Recognition of a Reichenbachiella cytochrome c by a helical minibinder

The site on this Reichenbachiella cytochrome c is mostly loop, with a short helical stretch. It mixes exposed backbone, polar and charged side chains, and a few hydrocarbon surfaces. The chemical problem for a 77-residue minibinder is to cover the nonpolar parts from its helices without leaving the neighboring polar groups short of partners.

Target sequence: MKNLVKNSSFIICLGLFILSCSENRKEEIKLQQYTYQGSELYKAHCTNCHQADGSGLGKLIPPIDSTYLSTNLTQVICGIKYGLTGAMTIQNIHFDKDMPGNTRLTALEIAEIVTYIDQKWGKRRGIIRPKVVSKALRDCQ

Starting binder: SIEEARREAERLRRKQQRLFRELKRLERRRSGSRELREAIEEIYRKLEKLLDRWYKAWKELQRLQDEEDRRRRRRRQ

Predicted complex (target, then binder):
């Protein structure tokens, strides 16, 4: 019966690996769902100004910028919902046109949009959750 | 009305996209001519005016939709 203890340890370790792989796959699938839905929402609501490739429009509309997104996530979230006013500098270019809001977007939809943007042009930090968005939206006003 | 505001915002969006496509076409020519640069600058001026008009139409649409949502909530109470 000496090998029974070794077999039990192997089975426990294998079970832990299988459970970990299953949770990572579920998270990856959820990230893909957020990114897909976010891409459709970006097409519907953002492409008119920021373009499909996120390049913006000369000096009128800023490009989607990885550093700005990562350091100003709350302001980005608030801007998507309620708009952004005032001048800003992105990639050393000065912009002063207002960005309109879309008050009909839900916290889930905003989470999908910012997850997509972060995956495509950002630091790819995973799902930006509706709970994070809801917290940020409370701080807008 | 909400439908009139939606149609105006969409009309302006379509004009904006047509000018954007024309701008992309001109930018591909890569000539250094003054005439091309002036044409590109004129399209940028038109795009700025259209963005301002679209923004106003979009804000009005959002205001009307929010007001209607509030009215529906009150009727259900």
């Amino acid at each position: 019966m000496k090998n029974l203890v070794k077999n039990s340890s192997f089975i426990i370790c294998l079970g832990l690996f299988i459970l970990s792989c299953s949770e990572n796959r579920k998270e990856e699938i959820k990230l893909q769902q957020y990114t897909y839905q976010g891409s459709e929402l970006y097409k519907a609501h953002c492409t008119n100004c920021h373009q499909a490739d996120g390049s913006g429009l000369g000096k009128l509309i800023p490009p989607i910028d990885s550093t700005y997104l990562s350091t100003n996530l709350t302001q980005v979230i608030c801007g998507i919902k309620y708009g952004l006013t005032g001048a800003m500098t992105i990639q050393n270019i000065h912009f002063d046109k207002d960005m309109p809001g879309n008050t009909r977007l839900t916290a889930l939809e905003i989470a999908e949009i910012v997850t997509y943007i972060d995956q495509k042009w950002g630091k790819r930090r995973g799902i930006i959750r509706p709970k994070v968005v809801s917290k940020a939206l409370r701080d807008c006003q | 009305s909400i439908e009139e505001a939606r149609r105006e915002a969409e009309r302006l969006r379509r004009k904006q996209q047509r000018l954007f496509r024309e701008l992309k076409r001109l930018e591909r020519r890569r000539s250094g001519s003054r005439e091309l640069r002036e044409a590109i600058e004129e399209i940028y001026r038109k795009l700025e005016k259209l963005l301002d008009r679209w923004y106003k139409a979009w804000k009005e649409l959002q205001r009307l939709q929010d007001e209607e949502d509030r009215r529906r909530r009150r009727r259900r109470q």

None of these binders has been made or assayed, so every structure and binding effect described is a prediction. Each round places substitutions in the reference, the best binder so far, and compares the result with it.

1. Q16->D/Y44->M scores below the starting binder. In the binder's first helix, Q16 hydrogen-bonds to the side chain and backbone of target N48, which the shorter aspartate only grazes. In the second helix, methionine shifts the packing of position 44 from target G58 and L60 to L57 and L60, and binder L51 loses its contact with L60. Either substitution could be responsible.

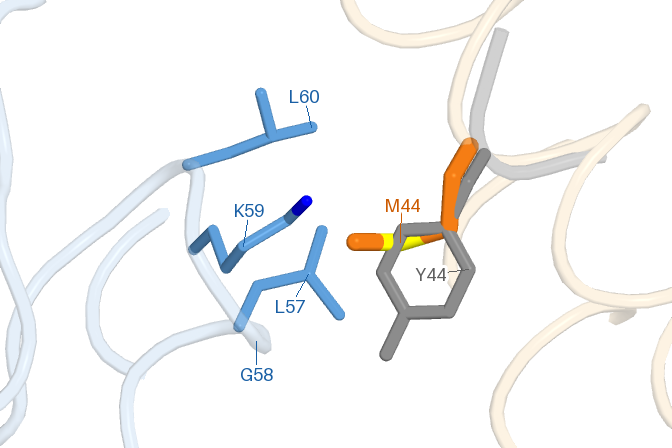
Y44->M beside target L57, G58, K59 and L60, with the old side chain in gray, the new one in orange and the target in blue. Throughout, dashed lines are the polar contacts of just the one model drawn; some don't hold up in repeat predictions, and the text doesn't count them.

2. With Y44->S/L51->I, computed binding goes down. Serine makes no lasting contact where tyrosine covered target G58 and L60. Isoleucine, further along the second helix, keeps target I61 but lets go of L60. Both changes uncover the same leucine, a plausible source of the loss. The starting binder remains the reference.

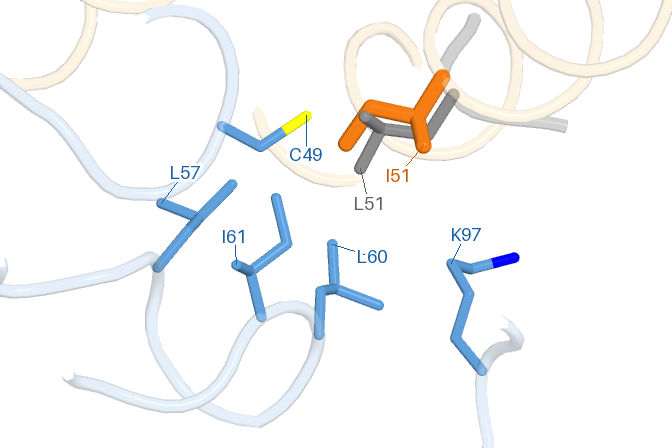
L51->I with target L57, L60 and I61.

3. L51->D/Q62->T is strongly disfavored by the calculation. No reliable bound arrangement emerges, so the new contacts cannot be described. A carboxylate is probably costly where leucine lay against target L60 and I61, but the pair also removes the glutamine that hydrogen-bonded to target T103.

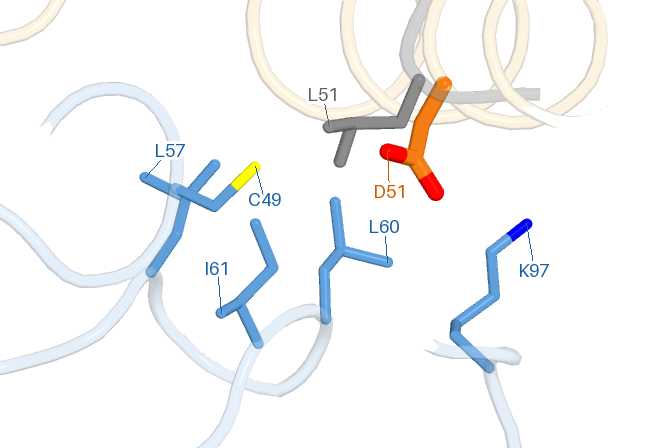
L51->D with target L57, L60 and I61.

4. F20->A/W58->R improves the modelled interface and becomes the reference. Alanine scarcely reaches target Q51 and L57, against which phenylalanine rested. Arginine replaces tryptophan's packing on target P100 and N102, and its bond to the G101 backbone, with a hydrogen bond to N102. Elsewhere, binder K24 gains a hydrogen bond to target S55, binder Y44 gains one to the target K59 backbone, and binder W54 moves from target P100 to N48. Removing two bulky rings may let the helices settle differently.

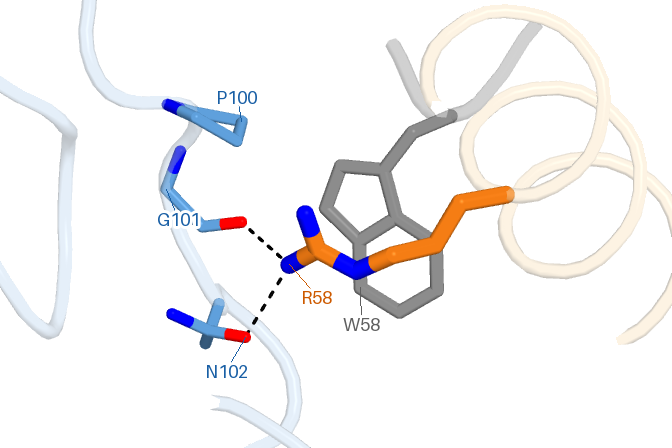
W58->R beside target P100, G101 and N102.

5. Predicted binding is reduced by K24->E/L51->F. Lysine in the first helix donates hydrogen bonds to target S55 and the G56 backbone, a role that glutamate cannot fill. Phenylalanine spreads over target L57, L60 and I61, but binder Y44 and Q16 lose their bonds to the target backbone. The added packing does not appear to repay the polar losses.

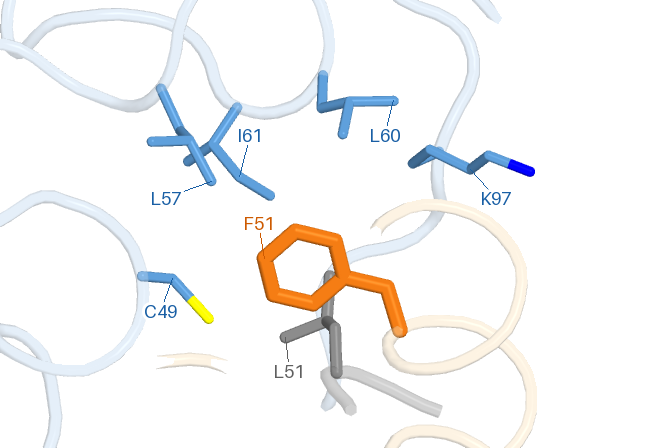
L51->F among target L57, L60, I61 and K97.

6. Y44->W/L47->M scores far below the reference. Tryptophan still lies on target K59 and L60, but gives up tyrosine's contact with G58 and its backbone hydrogen bond. Methionine packs against target L57 and L60, where leucine only brushed L60. The loop may fit tyrosine specifically, although these contacts hardly explain so large a drop.

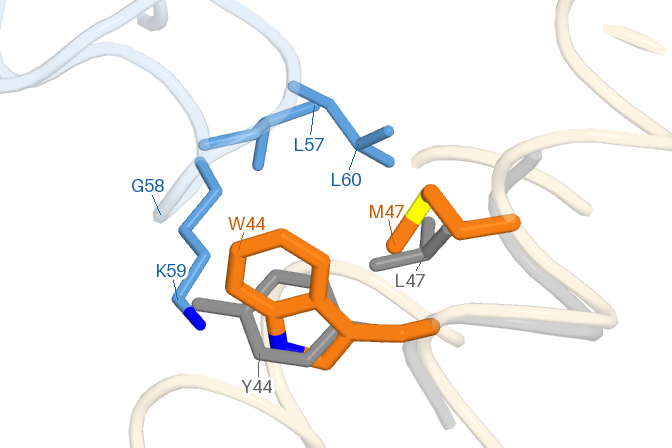
Y44->W/L47->M against target L57, G58, K59 and L60.

7. E35->A/R58->M leaves predicted binding essentially unchanged, and the reference stands. Binder position 35 has no steady partner before or after. Methionine forfeits arginine's hydrogen bond to target N102, and binder Q16 loses its bond to the target N48 backbone. Neither bond seems essential here.

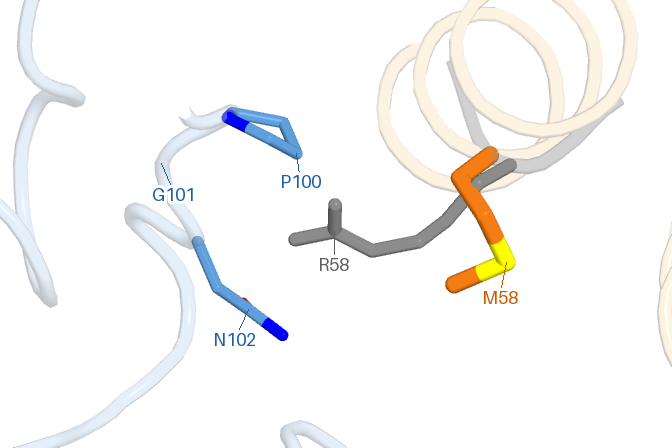
R58->M near target P100, G101 and N102.

8. E48->F/Y55->N scores about level with the reference and is not kept. Phenylalanine packs against target K97 in place of glutamate's salt bridge and its contact with L60, and the bridge from binder D52 to K97 also disappears. Asparagine touches target P100 as tyrosine did. Packing on the lysine's hydrocarbon stem may offset the lost charge pairing.

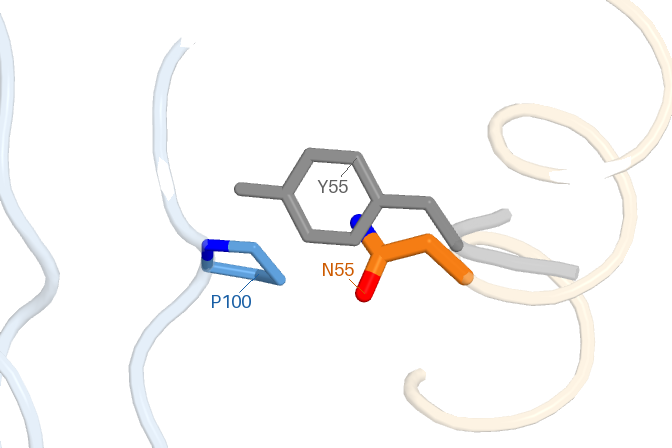
Y55->N beside target P100.

9. For Y55->R/R58->M, computed binding holds roughly steady, so the reference is retained. Arginine at binder position 55 keeps the contact with target P100 and adds a hydrogen bond to the D98 backbone. Methionine again loses target N102. Since that loss was also tolerated in round 7, the new bond probably adds little.

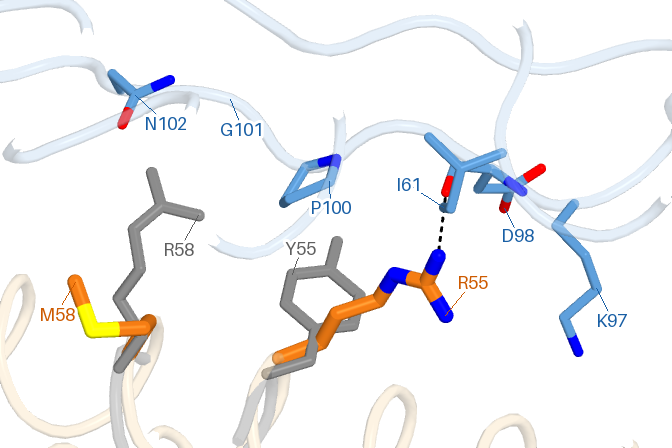
Y55->R/R58->M alongside target D98, P100 and N102.

10. Q17->K/Q65->L is neither favored nor disfavored by the calculation and is set aside. Lysine abandons the hydrogen bonds that binder Q17 makes to target N48. Late in the second helix, leucine preserves glutamine's packing on target R104 without its hydrogen bond. Either these bonds matter little, or a gain at one position masks a loss at the other.

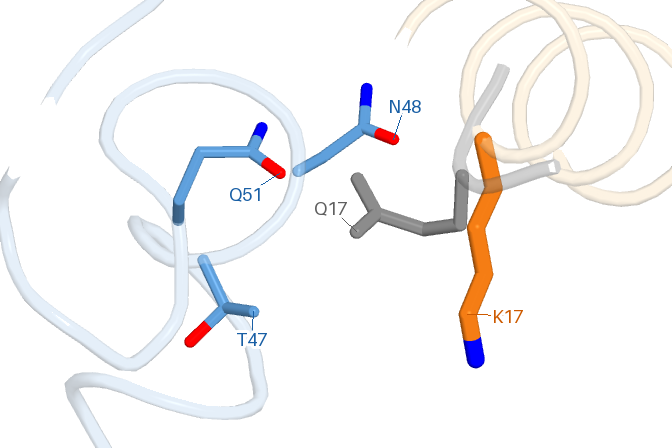
Q17->K near target T47, N48 and Q51.

11. The modelled interface deteriorates with A20->G/D69->E. Glycine retains only a faint contact with target L57, and the longer glutamate fails to reproduce aspartate's salt bridge to target R104. Binder Q17 and Q65 also lose their hydrogen bonds to target N48 and R104, respectively. Glycine may loosen the first helix, while the bridge may depend on side-chain length.

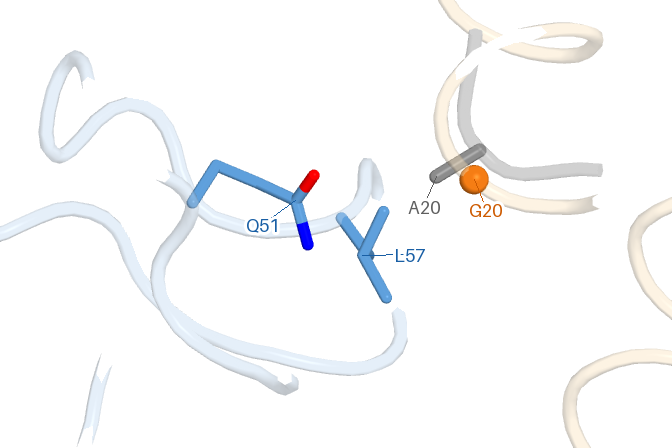
A20->G facing target Q51 and L57.

12. Q16->N/Q65->F scores above the reference and replaces it. Asparagine is barely within reach of target N48, so glutamine's hydrogen bonds are lost. Phenylalanine packs on target R104, also at the expense of a hydrogen bond. An aromatic face suits arginine's flat, cationic end, which could explain the gain, but neither substitution is tested alone.

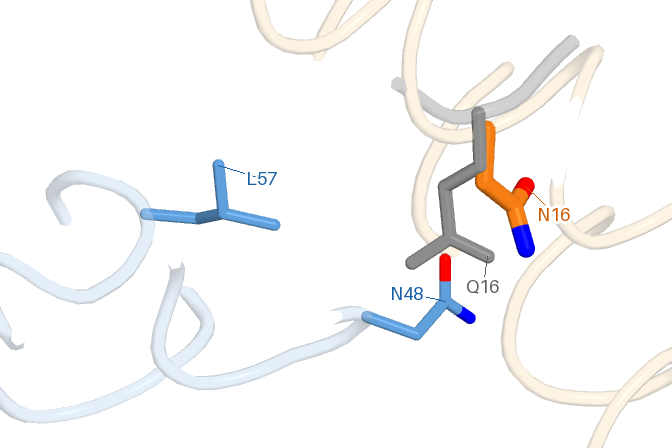
Q16->N with target N48 and L57.

13. Computed binding goes down with N16->L/Y55->W. Leucine packs on target N48, tryptophan extends from target P100 to D98, and binder E48 forms a salt bridge with target K97. The added contacts do not account for the decline, though covering polar groups with nonpolar bulk may carry a cost.

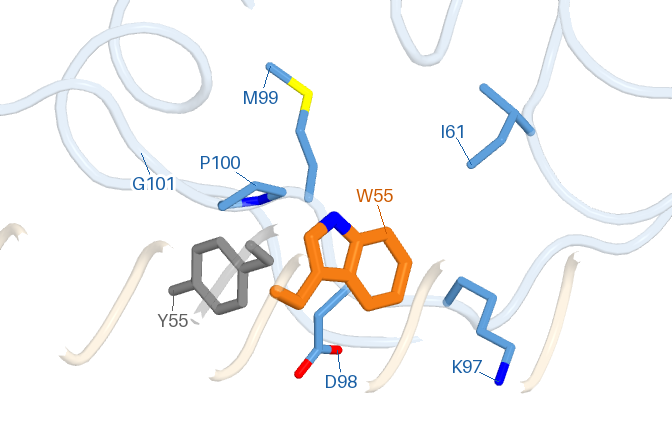
Y55->W beside target K97, D98 and P100.

14. Q17->R/Y55->L is disfavored by the calculation. Arginine merely skims target N48, losing the hydrogen bonds of glutamine's amide. Leucine maintains the contact with target P100, but binder Y44 loses its bond to the target K59 backbone. Because round 10 tolerated the loss of Q17, the N48 bonds may not be the whole explanation.

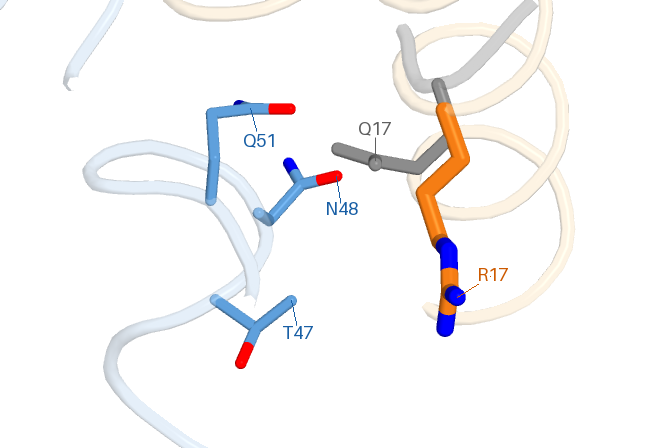
Q17->R near target T47, N48 and Q51.

15. Predicted binding is improved by Y55->I/K59->Y, which becomes the reference. Isoleucine continues to pack on target P100. One helical turn along, binder K59 had no steady partner, whereas tyrosine lies against P100 and hydrogen-bonds to the target G101 backbone. Aromatic rings pair well with proline, making tyrosine the likelier contributor, although isoleucine may help make room.

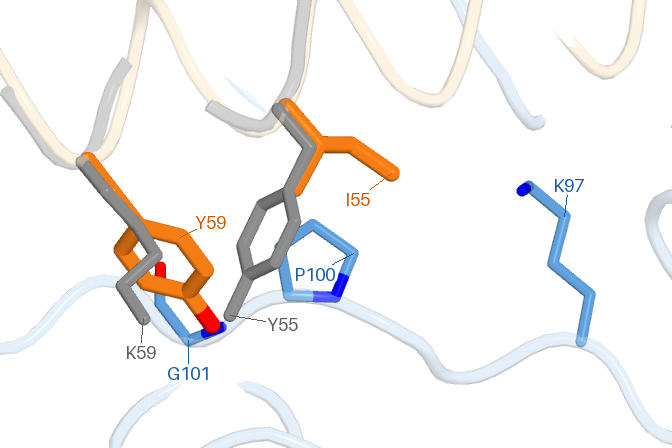
Y55->I/K59->Y around target P100 and G101.

16. E27->K/K49->R scores below the reference. Neither binder position holds a steady contact before or after, so the effect is probably indirect. Binder K24 trades its hydrogen bonds to target S55 and G56 for a salt bridge with D53, and binder Y44 loses its backbone bond. A new bridge from binder E48 to target K97 apparently does not compensate.

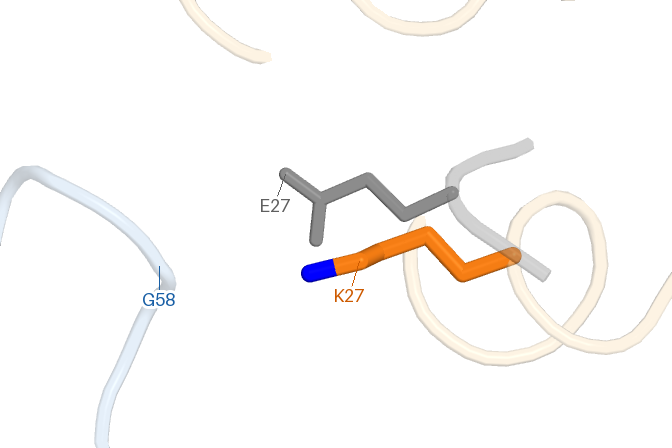
E27->K with target G58.

The best binder is that of round 15, carrying Q16->N/F20->A/Y55->I/W58->R/K59->Y/Q65->F. It scores far above the start, and its interface is predicted with confidence.

Final binder: SIEEARREAERLRRKNQRLARELKRLERRRSGSRELREAIEEIYRKLEKLLDRWIKARYELQRLFDEEDRRRRRRRQ

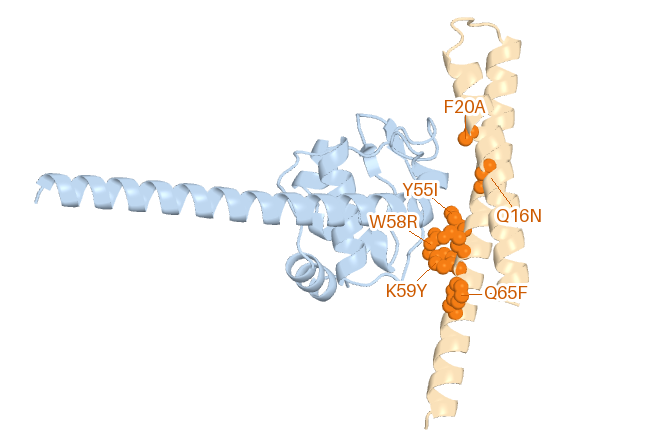
The final complex, with the target in pale blue, the binder in pale orange and the side chains that differ from the start as orange spheres.

Since substitutions came in pairs, preferences at single positions are inferences. Along the target loop from S55 to I61, the predictions favor binder K24 as a hydrogen-bond donor, Y44 for packing and a backbone bond, and L51 as a moderately sized nonpolar side chain. Every pair that replaces one of these scores lower.

At target P100 and G101, they favor tyrosine at binder position 59 with isoleucine at 55, while position 58 accepts arginine or methionine. Around target R104, they favor aromatic F65 and short, acidic D69, with Q62 bonding to the neighboring T103 backbone. The first helix does best with alanine at 20 and neutral amides at 16 and 17, near target N48.

The calculations argue against a carboxylate at binder position 24 or 51, tryptophan at 44 and glycine at 20. They also caution against adding bulk or salt bridges at the expense of hydrogen bonds to the target's loop backbone.